The starting design is a 69-residue minibinder that sits against the helices of its target, a Sel1 repeat family protein from Hyphomicrobiales (the sequence may cover just one domain). All structures here are computed, and each outcome comes from comparing predicted interfaces, with nothing measured.

Target: MGQSQAFTQDREPELNFFEMGINYSCGRQVTADLIEAHKWFNIAAMRGDLEAARRRQEIASEMSAFEIAAAQRRAREWLSVH

Starting design: MSEEELKEELVRQISERFKEMGIEVSEEKLREIASSFVGMKPPVTVKVARDKNGFLYVEVNGIEYILPR

Modelled complex:
Amino acid sequence: MGQSQAFTQDREPELNFFEMGINYSCGRQVTADLIEAHKWFNIAAMRGDLEAARRRQEIASEMSAFEIAAAQRRAREWLSVH
Amino acid sequence: MSEEELKEELVRQISERFKEMGIEVSEEKLREIASSFVGMKPPVTVKVARDKNGFLYVEVNGIEYILPR
């Protein structure tokens, strides 16, 4: 019986940054939003998640410089209060 | 150039930018920062600066890595 916590529901939002990036990149449970996806992947990458860094670059190839700047401003804002 | 060559170039340039600002950064931290910039296309342009809130950041080809205060 190894699944007493099968849902580990959102108890640690910062530990789920990669998952939030994935959800926004493909529209799972949220409306797809590459700016939000980039933000969360970048935060995860800065916390050492290299797979998130790879995914950030993959979606960046589909984003304009304006969109990337917006994502980075949002990441900066999040990091400044957390 | 190979990804490893790009990473080493990033480490060198990031180190230079920190030295210009008088900031010491361990080799381990430099490599951590450089590793976050995957998939960059040469030539790489590296900037290190402080934002309006005083946080240091490293920017490579428009992608930012923000250091904790």
């Amino acid at each position: 019986m190894g699944q007493s916590q099968a849902f580990t529901q959102d108890r640690e939002p910062e530990l789920n940054f990669f998952e939030m990036g994935i959800n926004y990149s493909c529209g799972r449970q949220v409306t797809a939003d590459l700016i939000e996806a980039h933000k969360w992947f970048n935060i995860a990458a800065m916390r050492g998640d290299l797979e998130a860094a790879r995914r950030r670059q993959e979606i960046a190839s589909e984003m304009s410089a304006f969109e990337i700047a917006a994502a980075q401003r949002r990441a900066r804002e999040w990091l400044s209060v957390h | 150039m190979s990804e490893e060559e790009l990473k080493e170039e990033l480490v060198r340039q990031i180190s230079e930018r920190f030295k210009e600002m008088g900031i010491e950064v361990s080799e381990e931290k430099l490599r951590e920062i450089a590793s976050s910039f995957v998939g960059m296309k040469p030539p790489v342009t590296v900037k290190v600066a402080r934002d309006k809130n005083g946080f240091l950041y490293v920017e490579v080809n428009g992608i930012e890595y923000i250091l904790p205060r």

The binder's third strand supplies much of the interface. Its Ile63 rests on target Arg56, Tyr65 on target Met46, and Ile66 on target Met46, Arg76 and Leu79. Binder Glu64 makes backbone hydrogen bonds to target Asn42 and Gln72, lies against Gln72 and forms a salt bridge with target Arg76. Further backbone hydrogen bonds link binder Gly62 to target Gln72 and binder Ser36 to target Arg56. Binder Val38, in a loop, meets target Ala53, Arg54 and Gln57, while binder Asp51 and Phe55 touch target Arg76 and Ser80, respectively.

Trial 1 makes the replacements F55L and I63L, and the variant ranks lower than the starting design, which remains the current lead. On the binder's second strand, Leu55 keeps the contact that phenylalanine has with target Ser80. Binder Leu63 gives up isoleucine's packing against target Arg56 and only grazes target His38, Gln57, Ile68 and Gln72. Leucine and isoleucine differ only in branching, so shape may matter at position 63, although the two replacements are not tested separately.

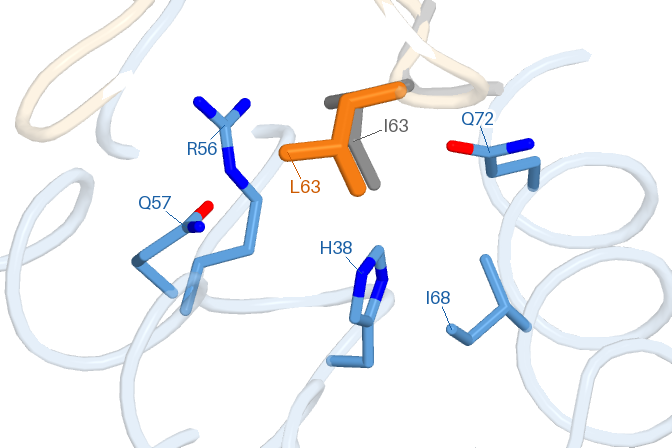
I63L is shown with the old side chain in gray, the new one in orange, and target His38, Arg56, Gln57, Ile68 and Gln72 in blue. In every panel, a dashed line is a polar contact in that particular model; the description keeps to bonds found in a majority of the models.

In trial 2, S36D with M40K is predicted to destabilize the complex greatly. In the current lead, Ser36 on the second helix has its backbone hydrogen bond to target Arg56, and loop residue Met40 brushes target Gln57. The variant cannot be placed with confidence, so its contacts are unknown. Aspartate might seem a good partner for arginine, but a larger, charged group may fit poorly where the chains come this close.

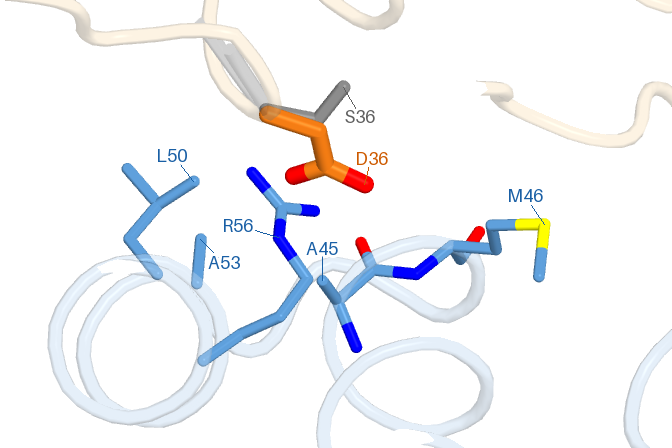
S36D is laid onto the earlier design's pose, with target Ala45, Met46 and Arg56.

Trial 3 pairs I63F with E64A and comes out far behind in the prediction. No reliable pose emerges. Phenylalanine puts a broad ring where binder Ile63 rests on target Arg56, and alanine cannot form the salt bridge between binder Glu64 and target Arg76. Either could unsettle the third strand, even though alanine can still make backbone hydrogen bonds.

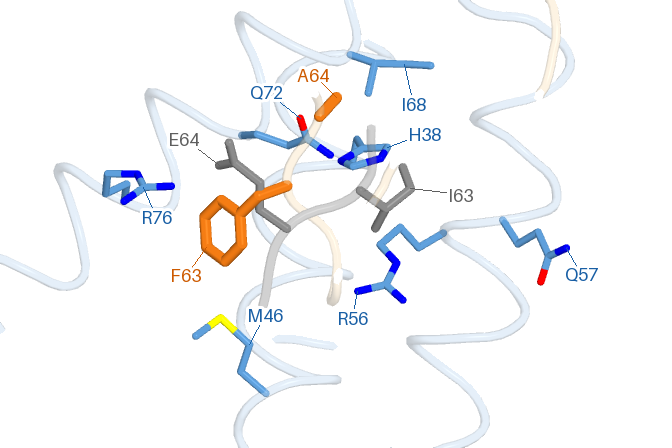
I63F and E64A appear with target residues including Arg56, Gln72 and Arg76.

With E3R and F55I, trial 4 ranks higher and becomes the current lead. Glu3, on the binder's first helix, has no steady target contact, whereas Arg3 comes near the like charge of target Arg54. Binder Ile55 only skims target Arg76 and Ser80, in place of phenylalanine's packing on Ser80, and binder Ile66 gains a contact with target Ala75. Neither local change explains the improvement. A smaller side chain at position 55 may let the third strand settle differently, but neither replacement is isolated.

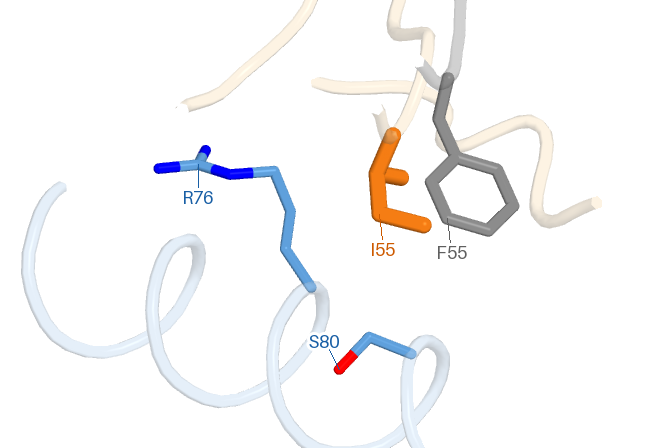
F55I is seen beside target Arg76 and Ser80.

Trial 5, R3E with Q13R, ranks about level with the current lead, which is kept. The restored binder Glu3 turns the like-charge approach to target Arg54 into a salt bridge, while position 13 on the same helix has no steady target contact as either residue. Binder Ser36 and Met40 gain packing on target Ala45 and Gln57, respectively, and binder Ile66 loses target Ala75. Unless these changes offset one another, charge at position 3 seems to count for little.

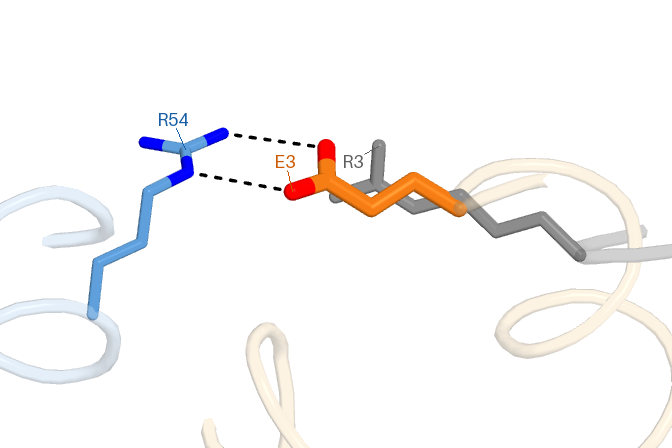
R3E is shown with target Arg54.

I63N and E64D together put trial 6 far behind in the prediction. The variant has no dependable placement. Asparagine offers a polar amide where binder Ile63 lays a hydrocarbon surface against target Arg56. Aspartate keeps the charge of binder Glu64 but is one carbon shorter, so it may struggle to reach target Arg76 or lie along target Gln72.

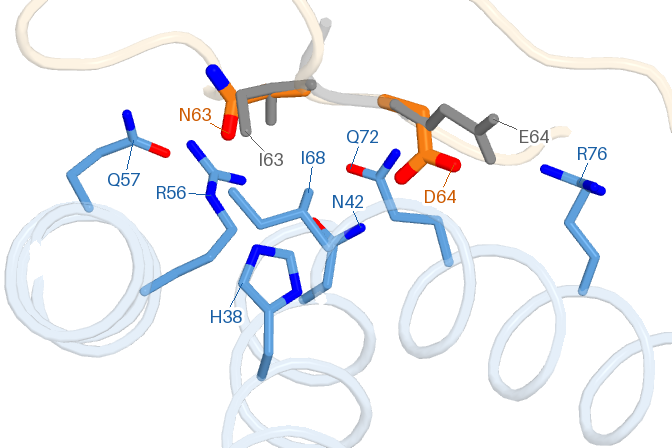
I63N and E64D are overlaid on the earlier design's pose, near target Asn42, Arg56, Gln72 and Arg76.

Trial 7 introduces I14L and V38K and ranks far lower. In the current lead, Ile14 on the first helix makes no steady target contact, while Val38 nestles against target Ala53 and Arg54. The new pose is uncertain, but a long, positive lysine plausibly suits that arginine less well than compact valine does. An effect of Leu14 on the binder's own fold is also possible.

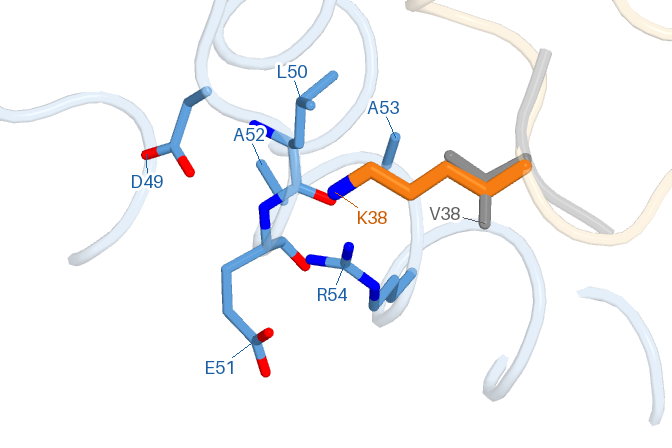
V38K is placed on the earlier design's pose, among target Leu50, Glu51, Ala53 and Arg54.

The replacements of trial 8, I63H and E64R, are predicted to destabilize the complex severely. Where the variant sits is unresolved. Histidine is more polar than the binder isoleucine that rests on target Arg56, and arginine reverses the charge facing target Arg76. Turning that salt bridge into a repulsion would probably be costly within the main contact strand.

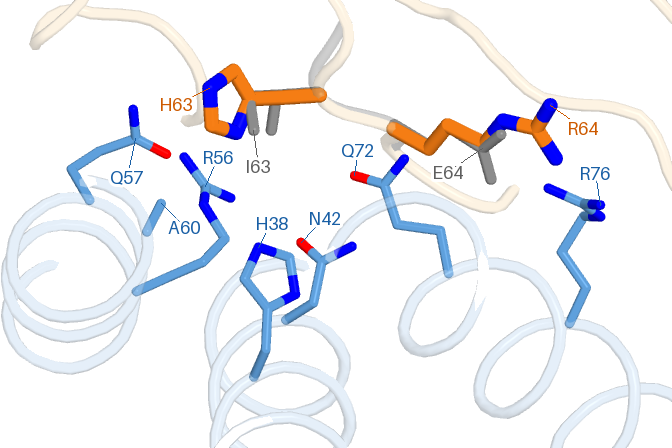
I63H and E64R are superimposed on the earlier design's pose, with target Asn42, Arg56, Gln72 and Arg76.

Trial 9 combines S36E with I55M and comes out far behind in the prediction. No trustworthy contacts can be read from it. Like aspartate, glutamate adds bulk and charge where binder Ser36 hydrogen bonds to target Arg56, again suggesting limited room. Flexible methionine, replacing a binder isoleucine in light contact with target Arg76 and Ser80, may also support the second strand less well.

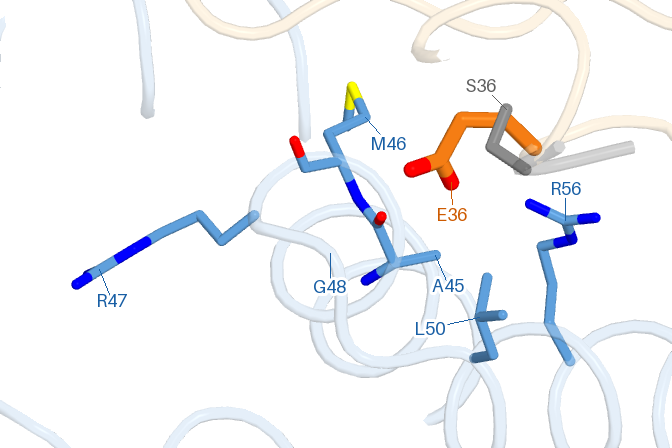
S36E is set onto the earlier design's pose, beside target Ala45, Met46, Leu50 and Arg56.

For trial 10, E64D accompanies I66F, and the design ranks far lower. In the current lead, Ile66 fits among target Met46, Ala75, Arg76 and Leu79, a largely nonpolar patch. Phenylalanine is hydrophobic too, but its rigid ring may be too large, and the shorter binder Asp64 may weaken the salt bridge to target Arg76. Without a reliable pose, the two effects cannot be told apart.

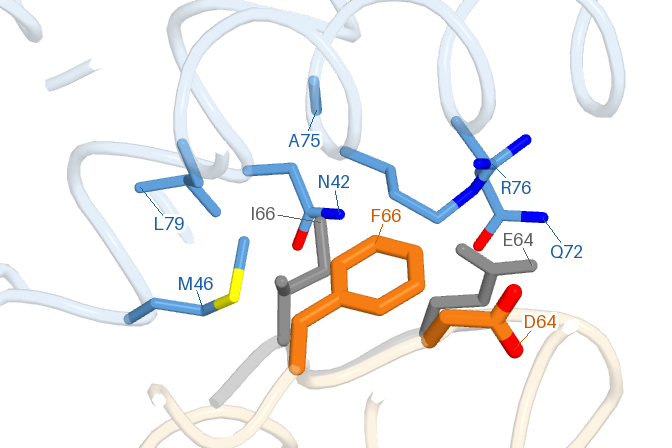
E64D and I66F are drawn with target Asn42, Met46, Gln72, Ala75, Arg76 and Leu79.

Trial 11, with S35Q and F37A, is predicted to destabilize the complex strongly. Both positions lie on the binder's second helix, where Ser35 just reaches target Leu50 and Phe37 just reaches target Arg56. Such faint contacts do not explain why the variant lacks a settled pose. One possibility is that the ring at position 37 supports the binder's own structure around Ser36 and Val38.

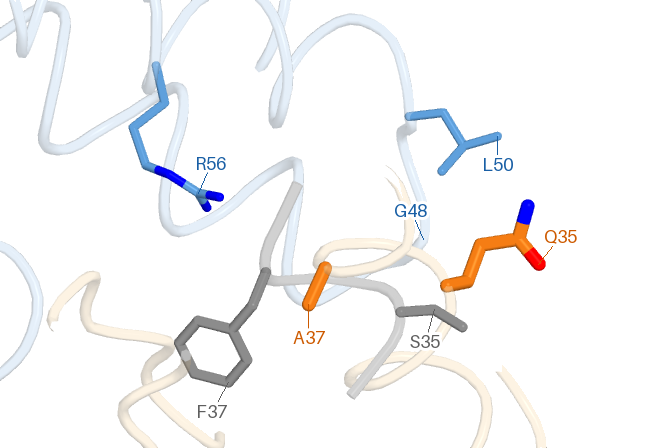
S35Q and F37A are shown alongside target Gly48, Leu50 and Arg56.

S36Q and G62Y leave trial 12 ranking far lower. Both replace small binder residues involved in backbone hydrogen bonds, Ser36 with target Arg56 and Gly62 with target Gln72, and the resulting placement is unreliable. Glutamine is neutral, so size could be the problem shared by the replacements at position 36. Tyrosine could equally be responsible, since glycine allows loop conformations that other residues adopt poorly.

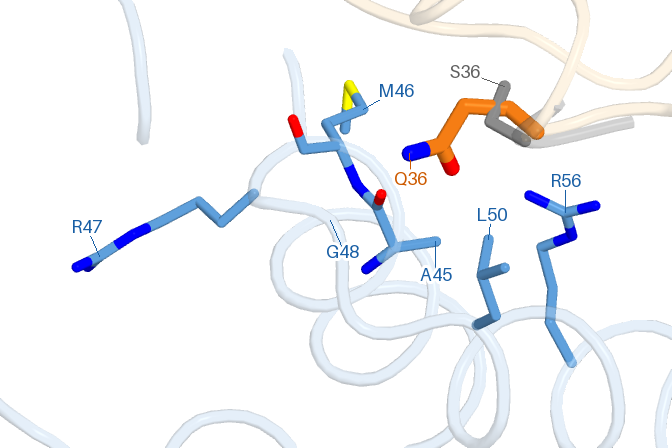
S36Q is mapped onto the earlier design's pose, with target Ala45, Met46, Leu50 and Arg56.

Trial 13 brings in F37L and I63E and comes out far behind in the prediction. Its interface is poorly defined. Leucine removes the binder's aromatic ring that grazes target Arg56, and glutamate replaces the isoleucine resting on that same arginine. The opposite charge does not rescue the pair, which suggests that well-shaped nonpolar packing is more useful at position 63.

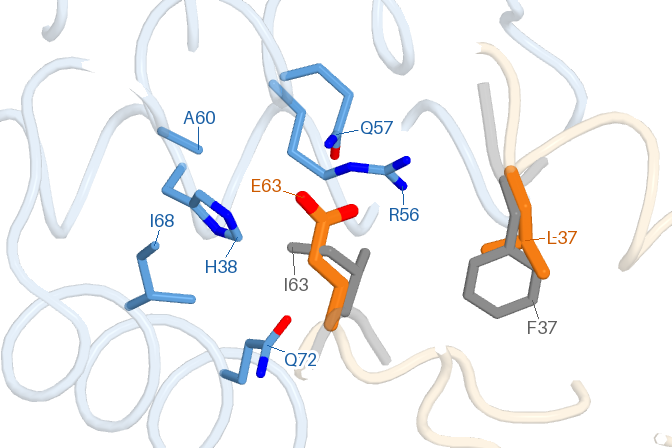
F37L and I63E are laid over the earlier design's pose, near target His38, Arg56, Gln57 and Gln72.

In trial 14, I55V and I66V rank far below the current lead. Each takes just one methyl group from the binder, yet no confident placement remains. Binder Ile66 packs against target Met46, Ala75, Arg76 and Leu79, whereas binder Ile55 only skims target Arg76 and Ser80. Underfilling the patch around position 66 is therefore the likelier cause, though an unproven one.

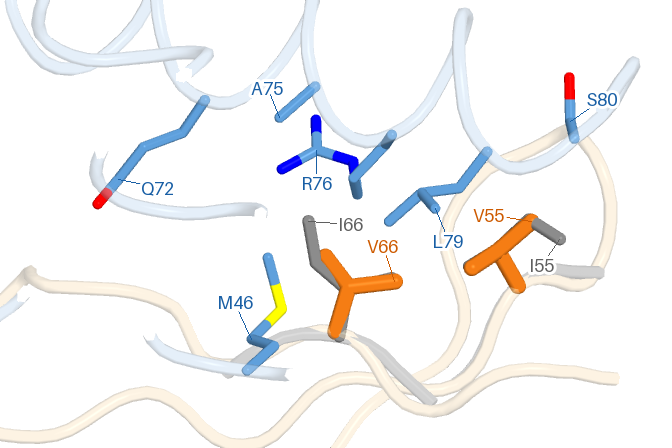
I55V and I66V are overlaid on the earlier design's pose, with target Met46, Ala75, Arg76, Leu79 and Ser80.

Trial 15 makes F37D and I55P, which are predicted to destabilize the complex sharply. Binder Phe37 has only slight contact with target Arg56, as binder Ile55 does with target Arg76 and Ser80, and the new contacts cannot be established. The damage may lie within the binder: aspartate swaps a hydrophobic ring for a charge in a helix, and proline removes a backbone NH that strands commonly use for pairing.

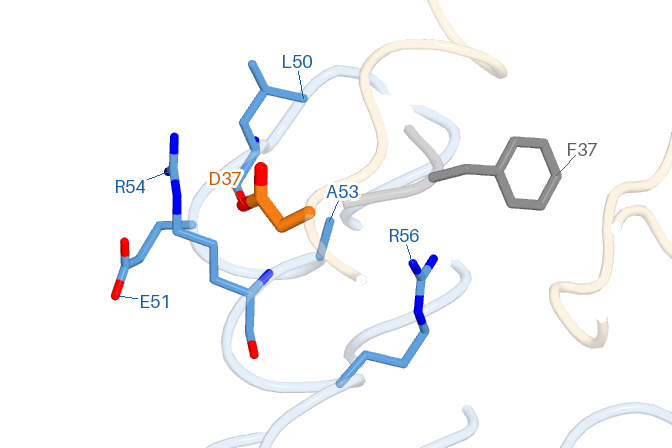
F37D is positioned on the earlier design's pose, beside target Leu50, Ala53, Arg54 and Arg56.

Carrying Y65W and P68L, trial 16 ranks far lower. In the current lead, Tyr65 lies against target Met46, a favorable kind of aromatic and methionine pairing, and loop residue Pro68 brushes target Leu79. The variant's pose is in doubt. Tryptophan may be too wide for the site, or losing proline may loosen the chain just beyond the third strand.

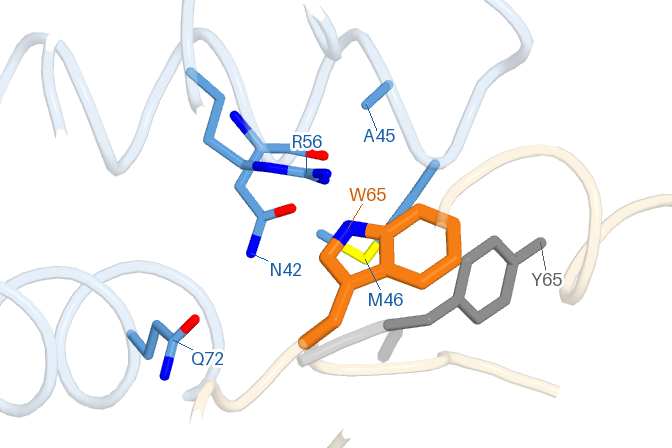
Y65W is superimposed on the earlier design's pose, with target Asn42, Ala45, Met46 and Arg56.

Trial 17 pairs R3M with F37Y and comes out far ahead in the prediction, becoming the current lead. Binder Met3 lightly touches target Arg54 without arginine's like charge. Binder Tyr37 keeps an aromatic ring, adds a hydroxyl and still only grazes target Arg56. Binder Ser36 gains packing on target Ala45 and binder Met40 on target Gln57, while binder Val38 loses target Ala53 and binder Ile66 loses target Ala75.

These contacts do not account for so large a gain. Trial 5 also removes the like charge and shows most of the same shifts, without ranking higher. That hints at a role for tyrosine, but methionine may contribute as well, and no variant separates them.

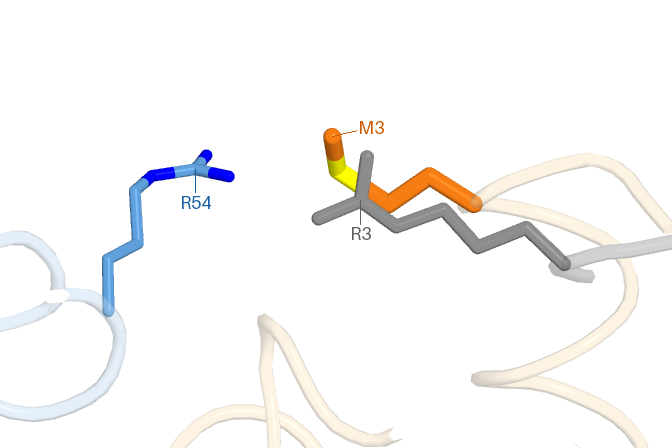
R3M is seen next to target Arg54.

V38I with D51S, in trial 18, is predicted to destabilize the complex greatly. In the current lead, Val38 rests on target Leu50 and Arg54, and Asp51 on the first strand both packs against target Arg76 and forms a salt bridge with it. Serine cannot supply that charge, and isoleucine may crowd the loop contact. Either could explain why the variant finds no dependable pose.

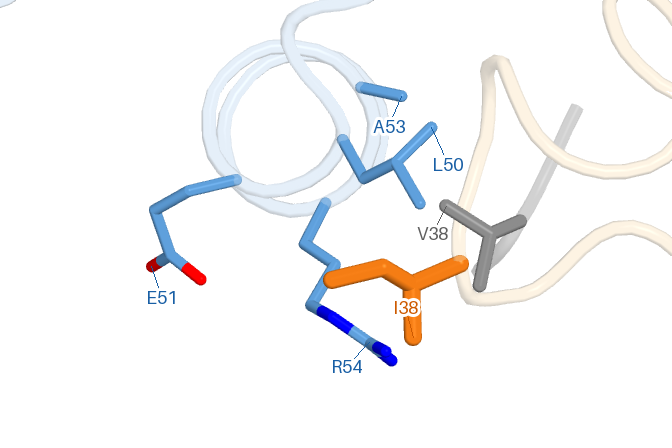
V38I is laid onto the earlier design's pose, among target Leu50, Glu51, Ala53 and Arg54.

Trial 19 combines D51W and Y65V and ranks far lower, so the current lead stands. Its placement is again uncertain. Tryptophan replaces the binder carboxylate paired with target Arg76 by a bulky neutral ring, and valine probably covers much less of target Met46 than binder Tyr65 does.

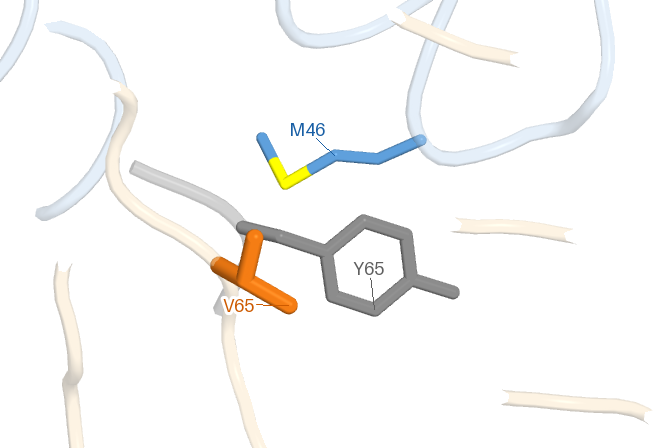
Y65V is drawn with target Met46.

The best design overall is that of trial 17. It carries E3M, F37Y and F55I relative to the starting design, ranks far higher than it, and has a confidently predicted interface.

Final design: MSMEELKEELVRQISERFKEMGIEVSEEKLREIASSYVGMKPPVTVKVARDKNGILYVEVNGIEYILPR

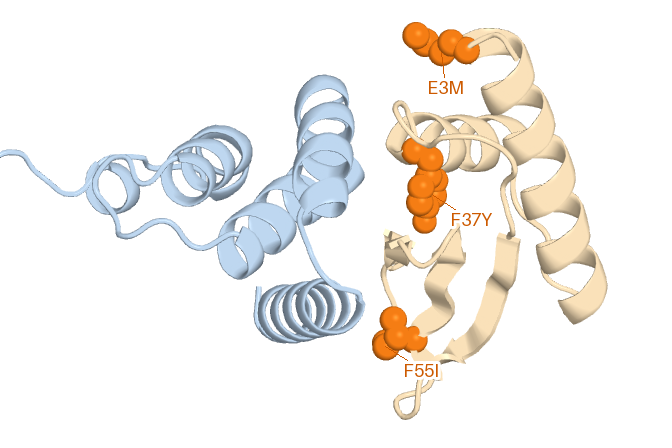
The whole final complex is shown with the target in pale blue, the binder in pale orange, and the side chains changed by E3M, F37Y and F55I as orange spheres.

Against this target, the predictions favor a binder strand that combines backbone hydrogen bonds with closely sized side chains. That means isoleucine at binder position 63 against target Arg56, tyrosine at 65 on target Met46, and isoleucine at 66 among target Met46, Arg76 and Leu79. Acidic binder residues, Glu64 and Asp51, pair with target Arg76. Compact binder residues suit the close approaches: Gly62 by target Gln72, Ser36 by target Ala45 and Arg56, and Val38 on target Leu50 and Arg54. Around this core, the favored binder has Met40 against target Gln57, with Met3, an aromatic Tyr37 and Ile55 in only light contact with the target.

Because the replacements come in pairs, what to avoid at any one binder position is an inference. The predictions disfavor variants that enlarge Ser36, Val38 or Gly62, remove the aromatic ring at 37, put proline in the second strand, drop the acid at 51, or shorten, neutralize or reverse the acid at 64. They also favor leaving positions 63, 65 and 66 as they are, since even variants with conservative replacements there rank lower.